User: How can a binder grip a site where exposed strand backbone and small hydrophobic patches lie among acidic side chains? The target is a phospholipase/carboxylesterase/thioesterase domain-containing protein from Streptomyces, and the binder is a nanobody.

Target: MELEVEVVDPPGRPYATVIWLHGMGQDSGALVPVAEQSGLTSPDAGVRHVFPRAPRQSPGLAGGVPARAWFRQRVFALKHADLPTLLATERALHELLLAESALTGSKRVLLAGFSQGASMALITALRHPERLGGLILYDAFLTGELPLADTRSPANADLPVWIGQGRFDWIVPLAVGESVRDLLNSWEQPLSWHVYYDYPNNHEPFSGAAADLRAFFDEVAPGAGGPE

Starting binder: QWQLVESGGGLVQAGGSLRLSCTASGFTVSSYNMGWYRQTAGNEREWVAFIYYFGSTYYADSVKGRFTISRDNAKNTVYLQMNSLKPEDTAVYYCAAQRSRFYTSSERERYWGQGTPVTVSS

This is the structural model for those sequences.
Amino acid sequence: MELEVEVVDPPGRPYATVIWLHGMGQDSGALVPVAEQSGLTSPDAGVRHVFPRAPRQSPGLAGGVPARAWFRQRVFALKHADLPTLLATERALHELLLAESALTGSKRVLLAGFSQGASMALITALRHPERLGGLILYDAFLTGELPLADTRSPANADLPVWIGQGRFDWIVPLAVGESVRDLLNSWEQPLSWHVYYDYPNNHEPFSGAAADLRAFFDEVAPGAGGPE
Amino acid sequence: QWQLVESGGGLVQAGGSLRLSCTASGFTVSSYNMGWYRQTAGNEREWVAFIYYFGSTYYADSVKGRFTISRDNAKNTVYLQMNSLKPEDTAVYYCAAQRSRFYTSSERERYWGQGTPVTVSS
Repeated sequence: MELEVEVVDPPGRPYATVIWLHGMGQDSGALVPVAEQSGLTSPDAGVRHVFPRAPRQSPGLAGGVPARAWFRQRVFALKHADLPTLLATERALHELLLAESALTGSKRVLLAGFSQGASMALITALRHPERLGGLILYDAFLTGELPLADTRSPANADLPVWIGQGRFDWIVPLAVGESVRDLLNSWEQPLSWHVYYDYPNNHEPFSGAAADLRAFFDEVAPGAGGPE
Repeated sequence: QWQLVESGGGLVQAGGSLRLSCTASGFTVSSYNMGWYRQTAGNEREWVAFIYYFGSTYYADSVKGRFTISRDNAKNTVYLQMNSLKPEDTAVYYCAAQRSRFYTSSERERYWGQGTPVTVSS
């Protein structure tokens, strides 16, 4: 395990875990407000929150200045991820998922991500060997370098997926998010699709989504002693 | 040396008030999730009040509106103000710190004080 994490544990015994993957250029704390605003830090949710910190990637991102990213990628070149850095991150995230699954059980572990973190979450969850509890994506995109269709794990073929998309996102346009939705639908992946019209620039992590995220969590990880 | 020291417990009549203090040494309370737990004989410890490192507070239903958690970063101390005390609040009260930042283990790390007894007489 090589990823540093920031952890928000509930005061009681955790029932479930959510691992949150921030966007390119952000740090581990970027999605803490999202977890809080959705009510998932409330003790009644019983959720342990894990916020991994993306490694610094250089140069090629912003004129040679290192930025935190899950994989090396040029801004606005969404389909062209650096495969070696992507695979290195995926290995580390599988190890993190296995470690967290030992605490709350794999069916009570959810993976969530924003932007590049959403793309990394999608790849990692659908290729993970143990059945997870759910997958949460906001402003997600697909890369062209990994043959996801051919390398998916059967363990998560029925994994519930929540997809949120900012209507006016300048970095991940709606049509890009629709391509993710359409691909998952073509595999009959259980999914719900949500478009948000919140202002200002709408490339903000989970803007407008707080209540819908809580509802999704409650559906896929019902409280202690749920049918799962 | 890492340490949590509770104080302020004692005997109090129902309807009364107490303020518990938990002073940390060896680490900074503002960098940890801090909480108060209580335990009665033969039962597991239960959380009572909690403050996340980013400042948000939560309370068990049995104490909402009566108890308040706060922290004083300058004194490296966390408080539990307990008002309108009931005989049911009789317990040993423990301060706890949960590590929240920058490690490579998924293991939960929770550190405890030695406890301060509170008795609420009817």

Advisor: It has to cover the nonpolar surface while offering partners to polar groups that lose contact with water. In the starting model, the binder's CDR3 loop pairs with the backbone of target Val5 and Val7, CDR2 aromatics lie around target Val8 and Thr41, and framework residues meet target Pro11. Numbering is sequential along each chain, with no antibody scheme. Every binding outcome here is computed from a predicted structure, and nothing is measured.

User: What happens with valine in place of Tyr52 and methionine in place of Thr104 in the binder?

Advisor: The modelled interaction gets weaker, so the starting design remains the baseline. Tyr52 touches target Val8 and Thr41 and hydrogen-bonds to the Thr41 backbone, whereas valine keeps only Val8. Methionine rests against target Glu2, which threonine merely grazes. Losing Thr41 is a plausible cost, though the two substitutions cannot be separated.

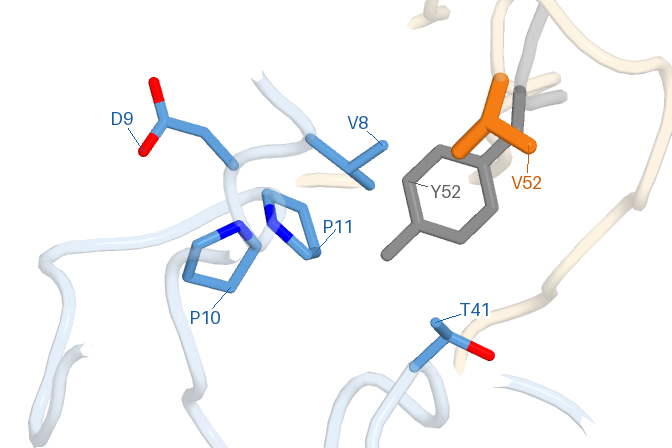
Valine in place of Tyr52 near target Val8 and Thr41, with the old side chain gray, the new one orange and target residues blue. Here and below, any dashes link polar atoms that lie close in one sampled model; the text counts only contacts that most of the models share.

User: And asparagine in place of Tyr53?

Advisor: Predicted affinity is far lower. Tyr53 lies against target Glu6 and hydrogen-bonds to it, while this candidate has no reliable modelled placement. Asparagine can also form hydrogen bonds, but probably lacks the ring's reach and surface.

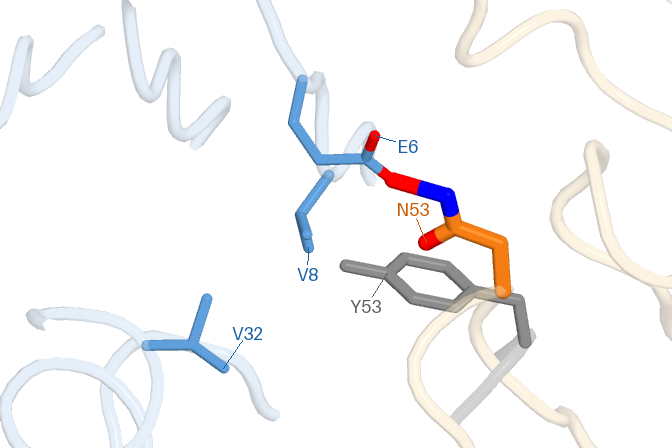
Asparagine in place of Tyr53, with target Glu6, Val8 and Val32.

User: What about histidine in place of Tyr52?

Advisor: This candidate is expected to be a much weaker binder. Its position on the target is too uncertain to describe new contacts. Histidine, like valine, is shorter than tyrosine and may be unable to span from target Val8 to the Thr41 backbone.

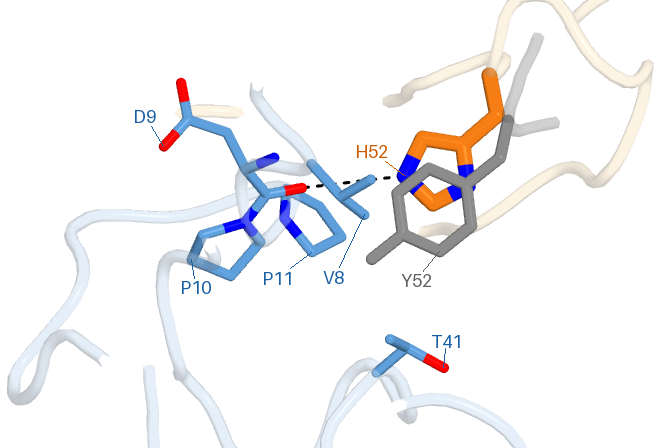
Histidine in place of Tyr52, with target Val8, Pro11 and Thr41.

User: How does methionine in place of Ser56 fare?

Advisor: The predicted effect is strongly negative. Serine's hydroxyl bonds to target Glu36, and with methionine no dependable complex emerges. A longer side chain that cannot donate a hydrogen bond presumably suits that carboxylate poorly.

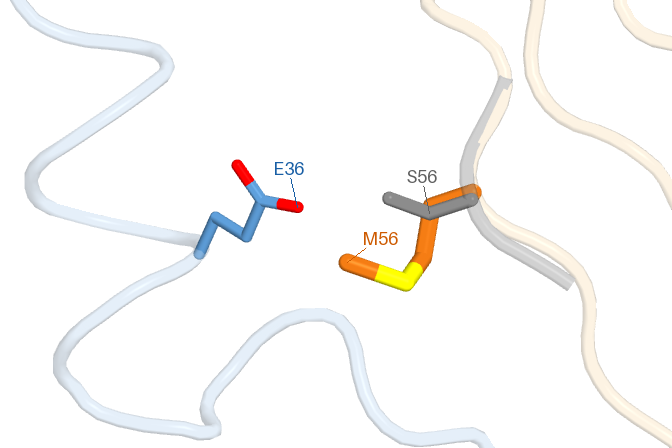
Methionine in place of Ser56, beside target Glu36.

User: Suppose there is asparagine in place of Ser56 and phenylalanine in place of Thr104?

Advisor: The modelled interaction gets much weaker. The baseline has serine bonded to target Glu36 and threonine just brushing target Glu2 and Leu3, but the candidate's contacts are unclear. The amide might have unsuitable geometry, the ring might be too bulky, or both.

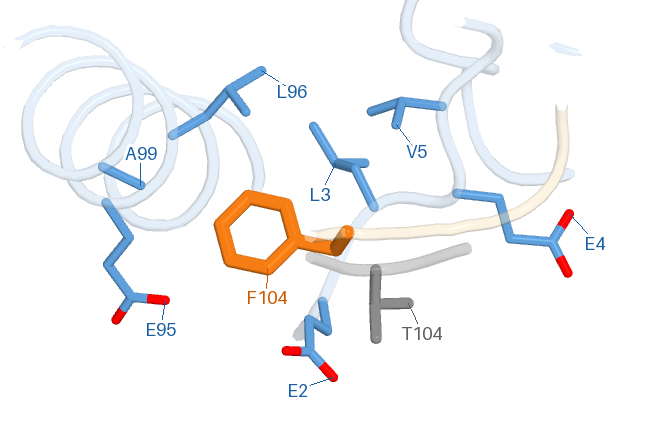
Phenylalanine in place of Thr104, near target Glu2, Leu3 and Leu96.

User: What of glycine in place of Phe54 with threonine in place of Tyr103?

Advisor: Predicted affinity is again far lower. Phe54 covers target Val8, Val32 and Glu36, while Tyr103 touches target Val7 and pairs with the Val5 backbone. The candidate has no trustworthy pose. Removing both rings likely sacrifices hydrophobic burial, in unknown shares.

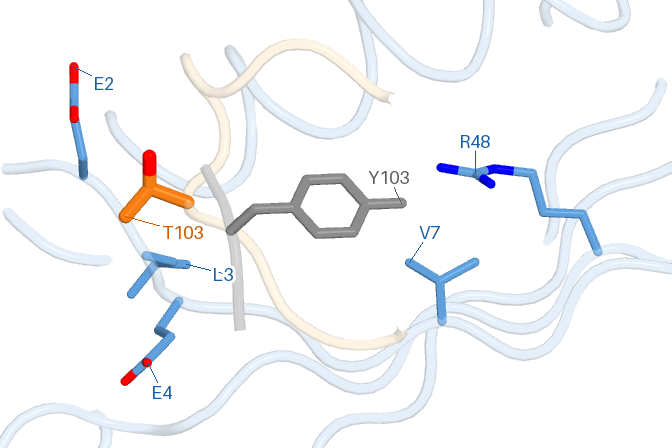
Threonine in place of Tyr103, near target Glu2, Glu4 and Val7.

User: And lysine in place of Phe54 with serine in place of Tyr58?

Advisor: A much weaker binder is expected. Tyr58 hydrogen-bonds to target Thr41 and lies along Thr41, Ser42 and Pro43. No convincing arrangement is predicted for the candidate, but serine probably falls short of that loop, and lysine would bring charge to the valines that Phe54 covers.

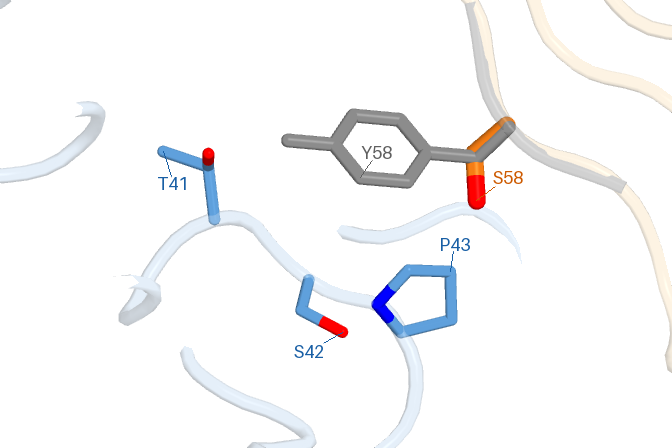
Serine in place of Tyr58, laid onto the earlier design's pose beside target Thr41, Ser42 and Pro43.

User: What does phenylalanine in place of Tyr53 do?

Advisor: Predicted affinity is essentially unchanged, and the baseline keeps tyrosine. The ring loses its hydrogen bond to target Glu6 but touches both Glu6 and Val8. Other contacts shift both ways: for example, binder Arg101 gains a salt bridge to target Glu4, while binder Tyr103 loses its backbone bond to target Val5. Set beside the asparagine result, this suggests that the ring matters more than the hydroxyl.

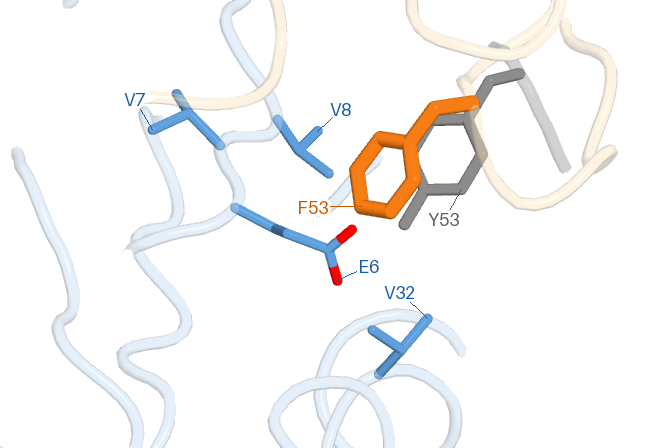
Phenylalanine in place of Tyr53, with target Glu6 and Val8.

User: How about alanine in place of Ser100?

Advisor: The modelled interaction gets stronger, and this candidate becomes the baseline. Either residue makes the same backbone bond with target Val7. Elsewhere, binder Asn33 gains a hydrogen bond to the Val7 backbone, and binder Arg101 settles against target Glu6. Alanine may help the loop seat itself, although its own contacts do not explain the gain.

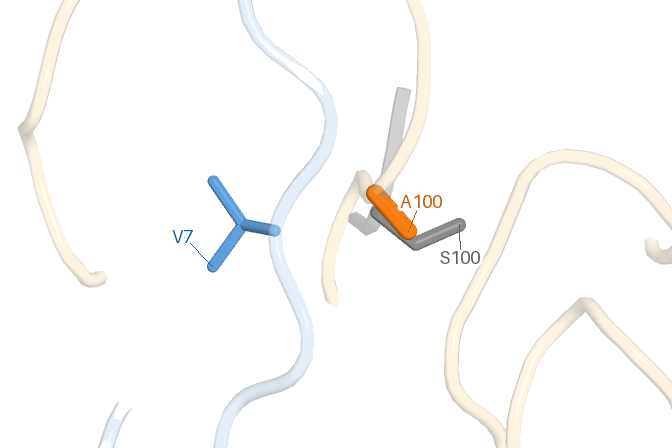
Alanine in place of Ser100, beside target Val7.

User: On that baseline, what about leucine in place of Phe102 and valine in place of Thr104?

Advisor: The predicted effect is positive, and both are carried forward. Leucine preserves the backbone bond to target Val5 and trades phenylalanine's contacts with target Glu6 and Arg53 for Val7. Valine reaches target Leu96, where threonine only skims the target's first few residues. Matching aliphatic side chains to aliphatic surface plausibly helps, but neither substitution can be credited alone.

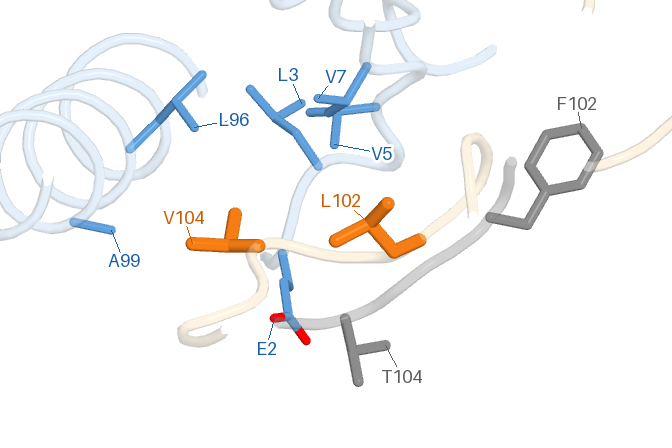
Leucine in place of Phe102 and valine in place of Thr104 near target Val5, Val7 and Leu96, with the old binder laid onto the new pose.

User: What follows from phenylalanine in place of Tyr53 together with glycine in place of Phe54?

Advisor: Predicted affinity is far lower, so the baseline stands. Phe53 still touches target Glu6, but without tyrosine's hydrogen bond or its Val8 contact. Glycine makes no lasting contact where Phe54 covers target Val8, Val32 and Glu36. Since the substitution at 53 is neutral alone on the starting design, the missing ring at 54 is the likelier cause.

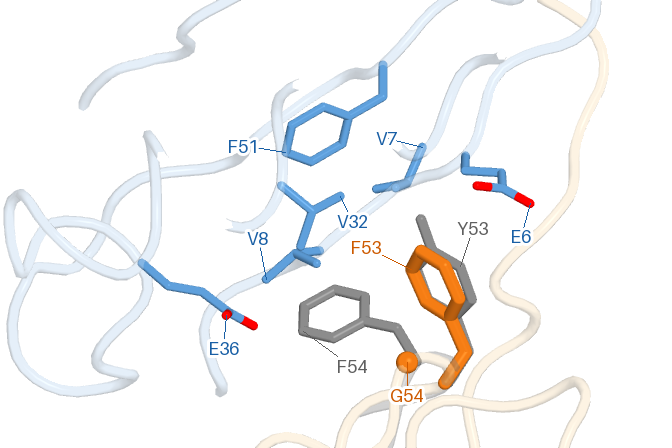
Phenylalanine in place of Tyr53 and glycine in place of Phe54, with target Glu6, Val8, Val32 and Glu36.

User: And serine in place of Val104 with glutamate in place of Arg110?

Advisor: This candidate is expected to be a stronger binder and becomes the baseline. Serine keeps valine's contact with target Leu96, touches target Leu3, and bonds to the Leu3 backbone through both its own backbone and its hydroxyl. Glutamate has no stable partner, giving up arginine's bonds to the backbone of target Pro10 and Pro11, and binder Gln98 lets go of target Asp9. The extended strand pairing may outweigh those losses, though glutamate's own effect is unknown.

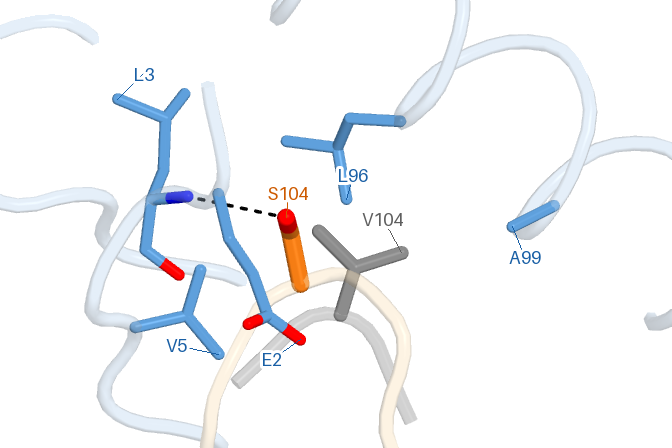
Serine in place of Val104, with target Leu3 and Leu96.

User: What happens with aspartate in place of Ser104 and proline in place of Arg108?

Advisor: The modelled interaction gets much weaker, and neither is kept. Serine's bonds to target Leu3 disappear, as do arginine's salt bridge to target Asp9 and its contact with target Leu103. Neither replacement engages the target steadily, and binder Leu102 loses its backbone bond to target Val5. Aspartate may be repelled by the acidic strand, and proline may distort the loop.

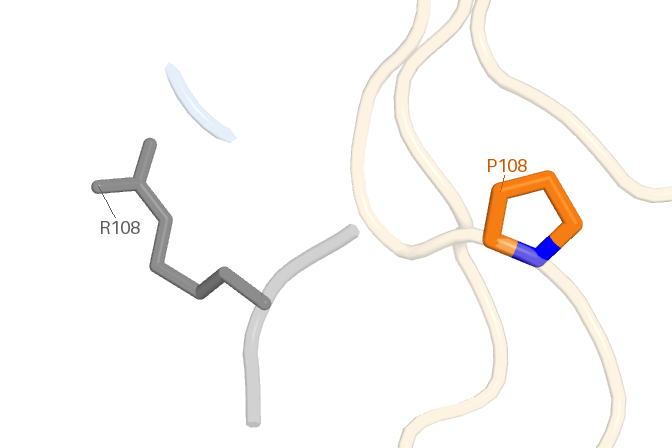
Proline in place of Arg108, with the old binder laid onto the new pose and no target residue near enough to draw.

User: How does tyrosine in place of Ser56 fare with methionine in place of Tyr103?

Advisor: The predicted effect is negative, leaving the baseline as it is. Tyr56 lies against target Val32 and Glu36 but lacks serine's hydrogen bond, and binder Phe54 and Tyr58 also lose their Glu36 contacts. Methionine touches target Glu2 and Glu4 just as Tyr103 does, although binder Ser104 slips off target Leu96. Crowding around Glu36 is a reasonable explanation, without ruling out a cost from methionine.

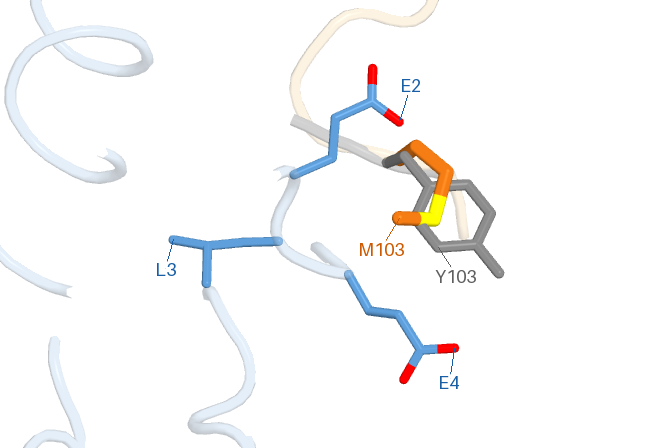
Methionine in place of Tyr103, with target Glu2, Leu3 and Glu4.

User: Which candidate ranks highest overall?

Advisor: It is the one with alanine in place of Ser100, leucine in place of Phe102, serine in place of Thr104 and glutamate in place of Arg110. Its predicted affinity is far higher than the starting design's, and its interface is modelled with confidence.

Final binder: QWQLVESGGGLVQAGGSLRLSCTASGFTVSSYNMGWYRQTAGNEREWVAFIYYFGSTYYADSVKGRFTISRDNAKNTVYLQMNSLKPEDTAVYYCAAQRARLYSSSEREEYWGQGTPVTVSS

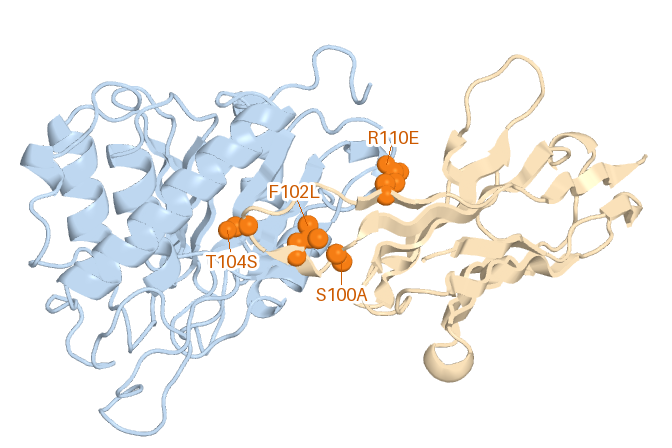
The whole final complex, with the target pale blue, the binder pale orange and side chains that differ from the start as orange spheres.

User: So what does this target want from a binder?

Advisor: The predictions favor a CDR3 that pairs along the target's strand, with binder positions 100, 102 and 104 bonding to the backbone of target Val7, Val5 and Leu3. Alanine suits 100. Leucine at 102 and serine at 104 also appear suitable, though each is seen only alongside another substitution. Binder Arg101 and Arg108 supply salt bridges to target Glu6 and Asp9, while arginine at 110 appears dispensable.

In CDR2, they favor tyrosines at 52 and 58 to reach target Thr41, an aromatic ring at 53 against target Glu6, phenylalanine at 54 over target Val8 and Val32, and a small hydrogen-bond donor, serine, at 56 facing target Glu36. Binder Tyr37, Trp47 and Phe50 cover target Pro11, but no candidate varies them.

The predictions argue against shrinking the aromatics at 52, 53, 54 and 58 or enlarging 56. They also disfavor combining an acidic side chain at 104 with proline at 108.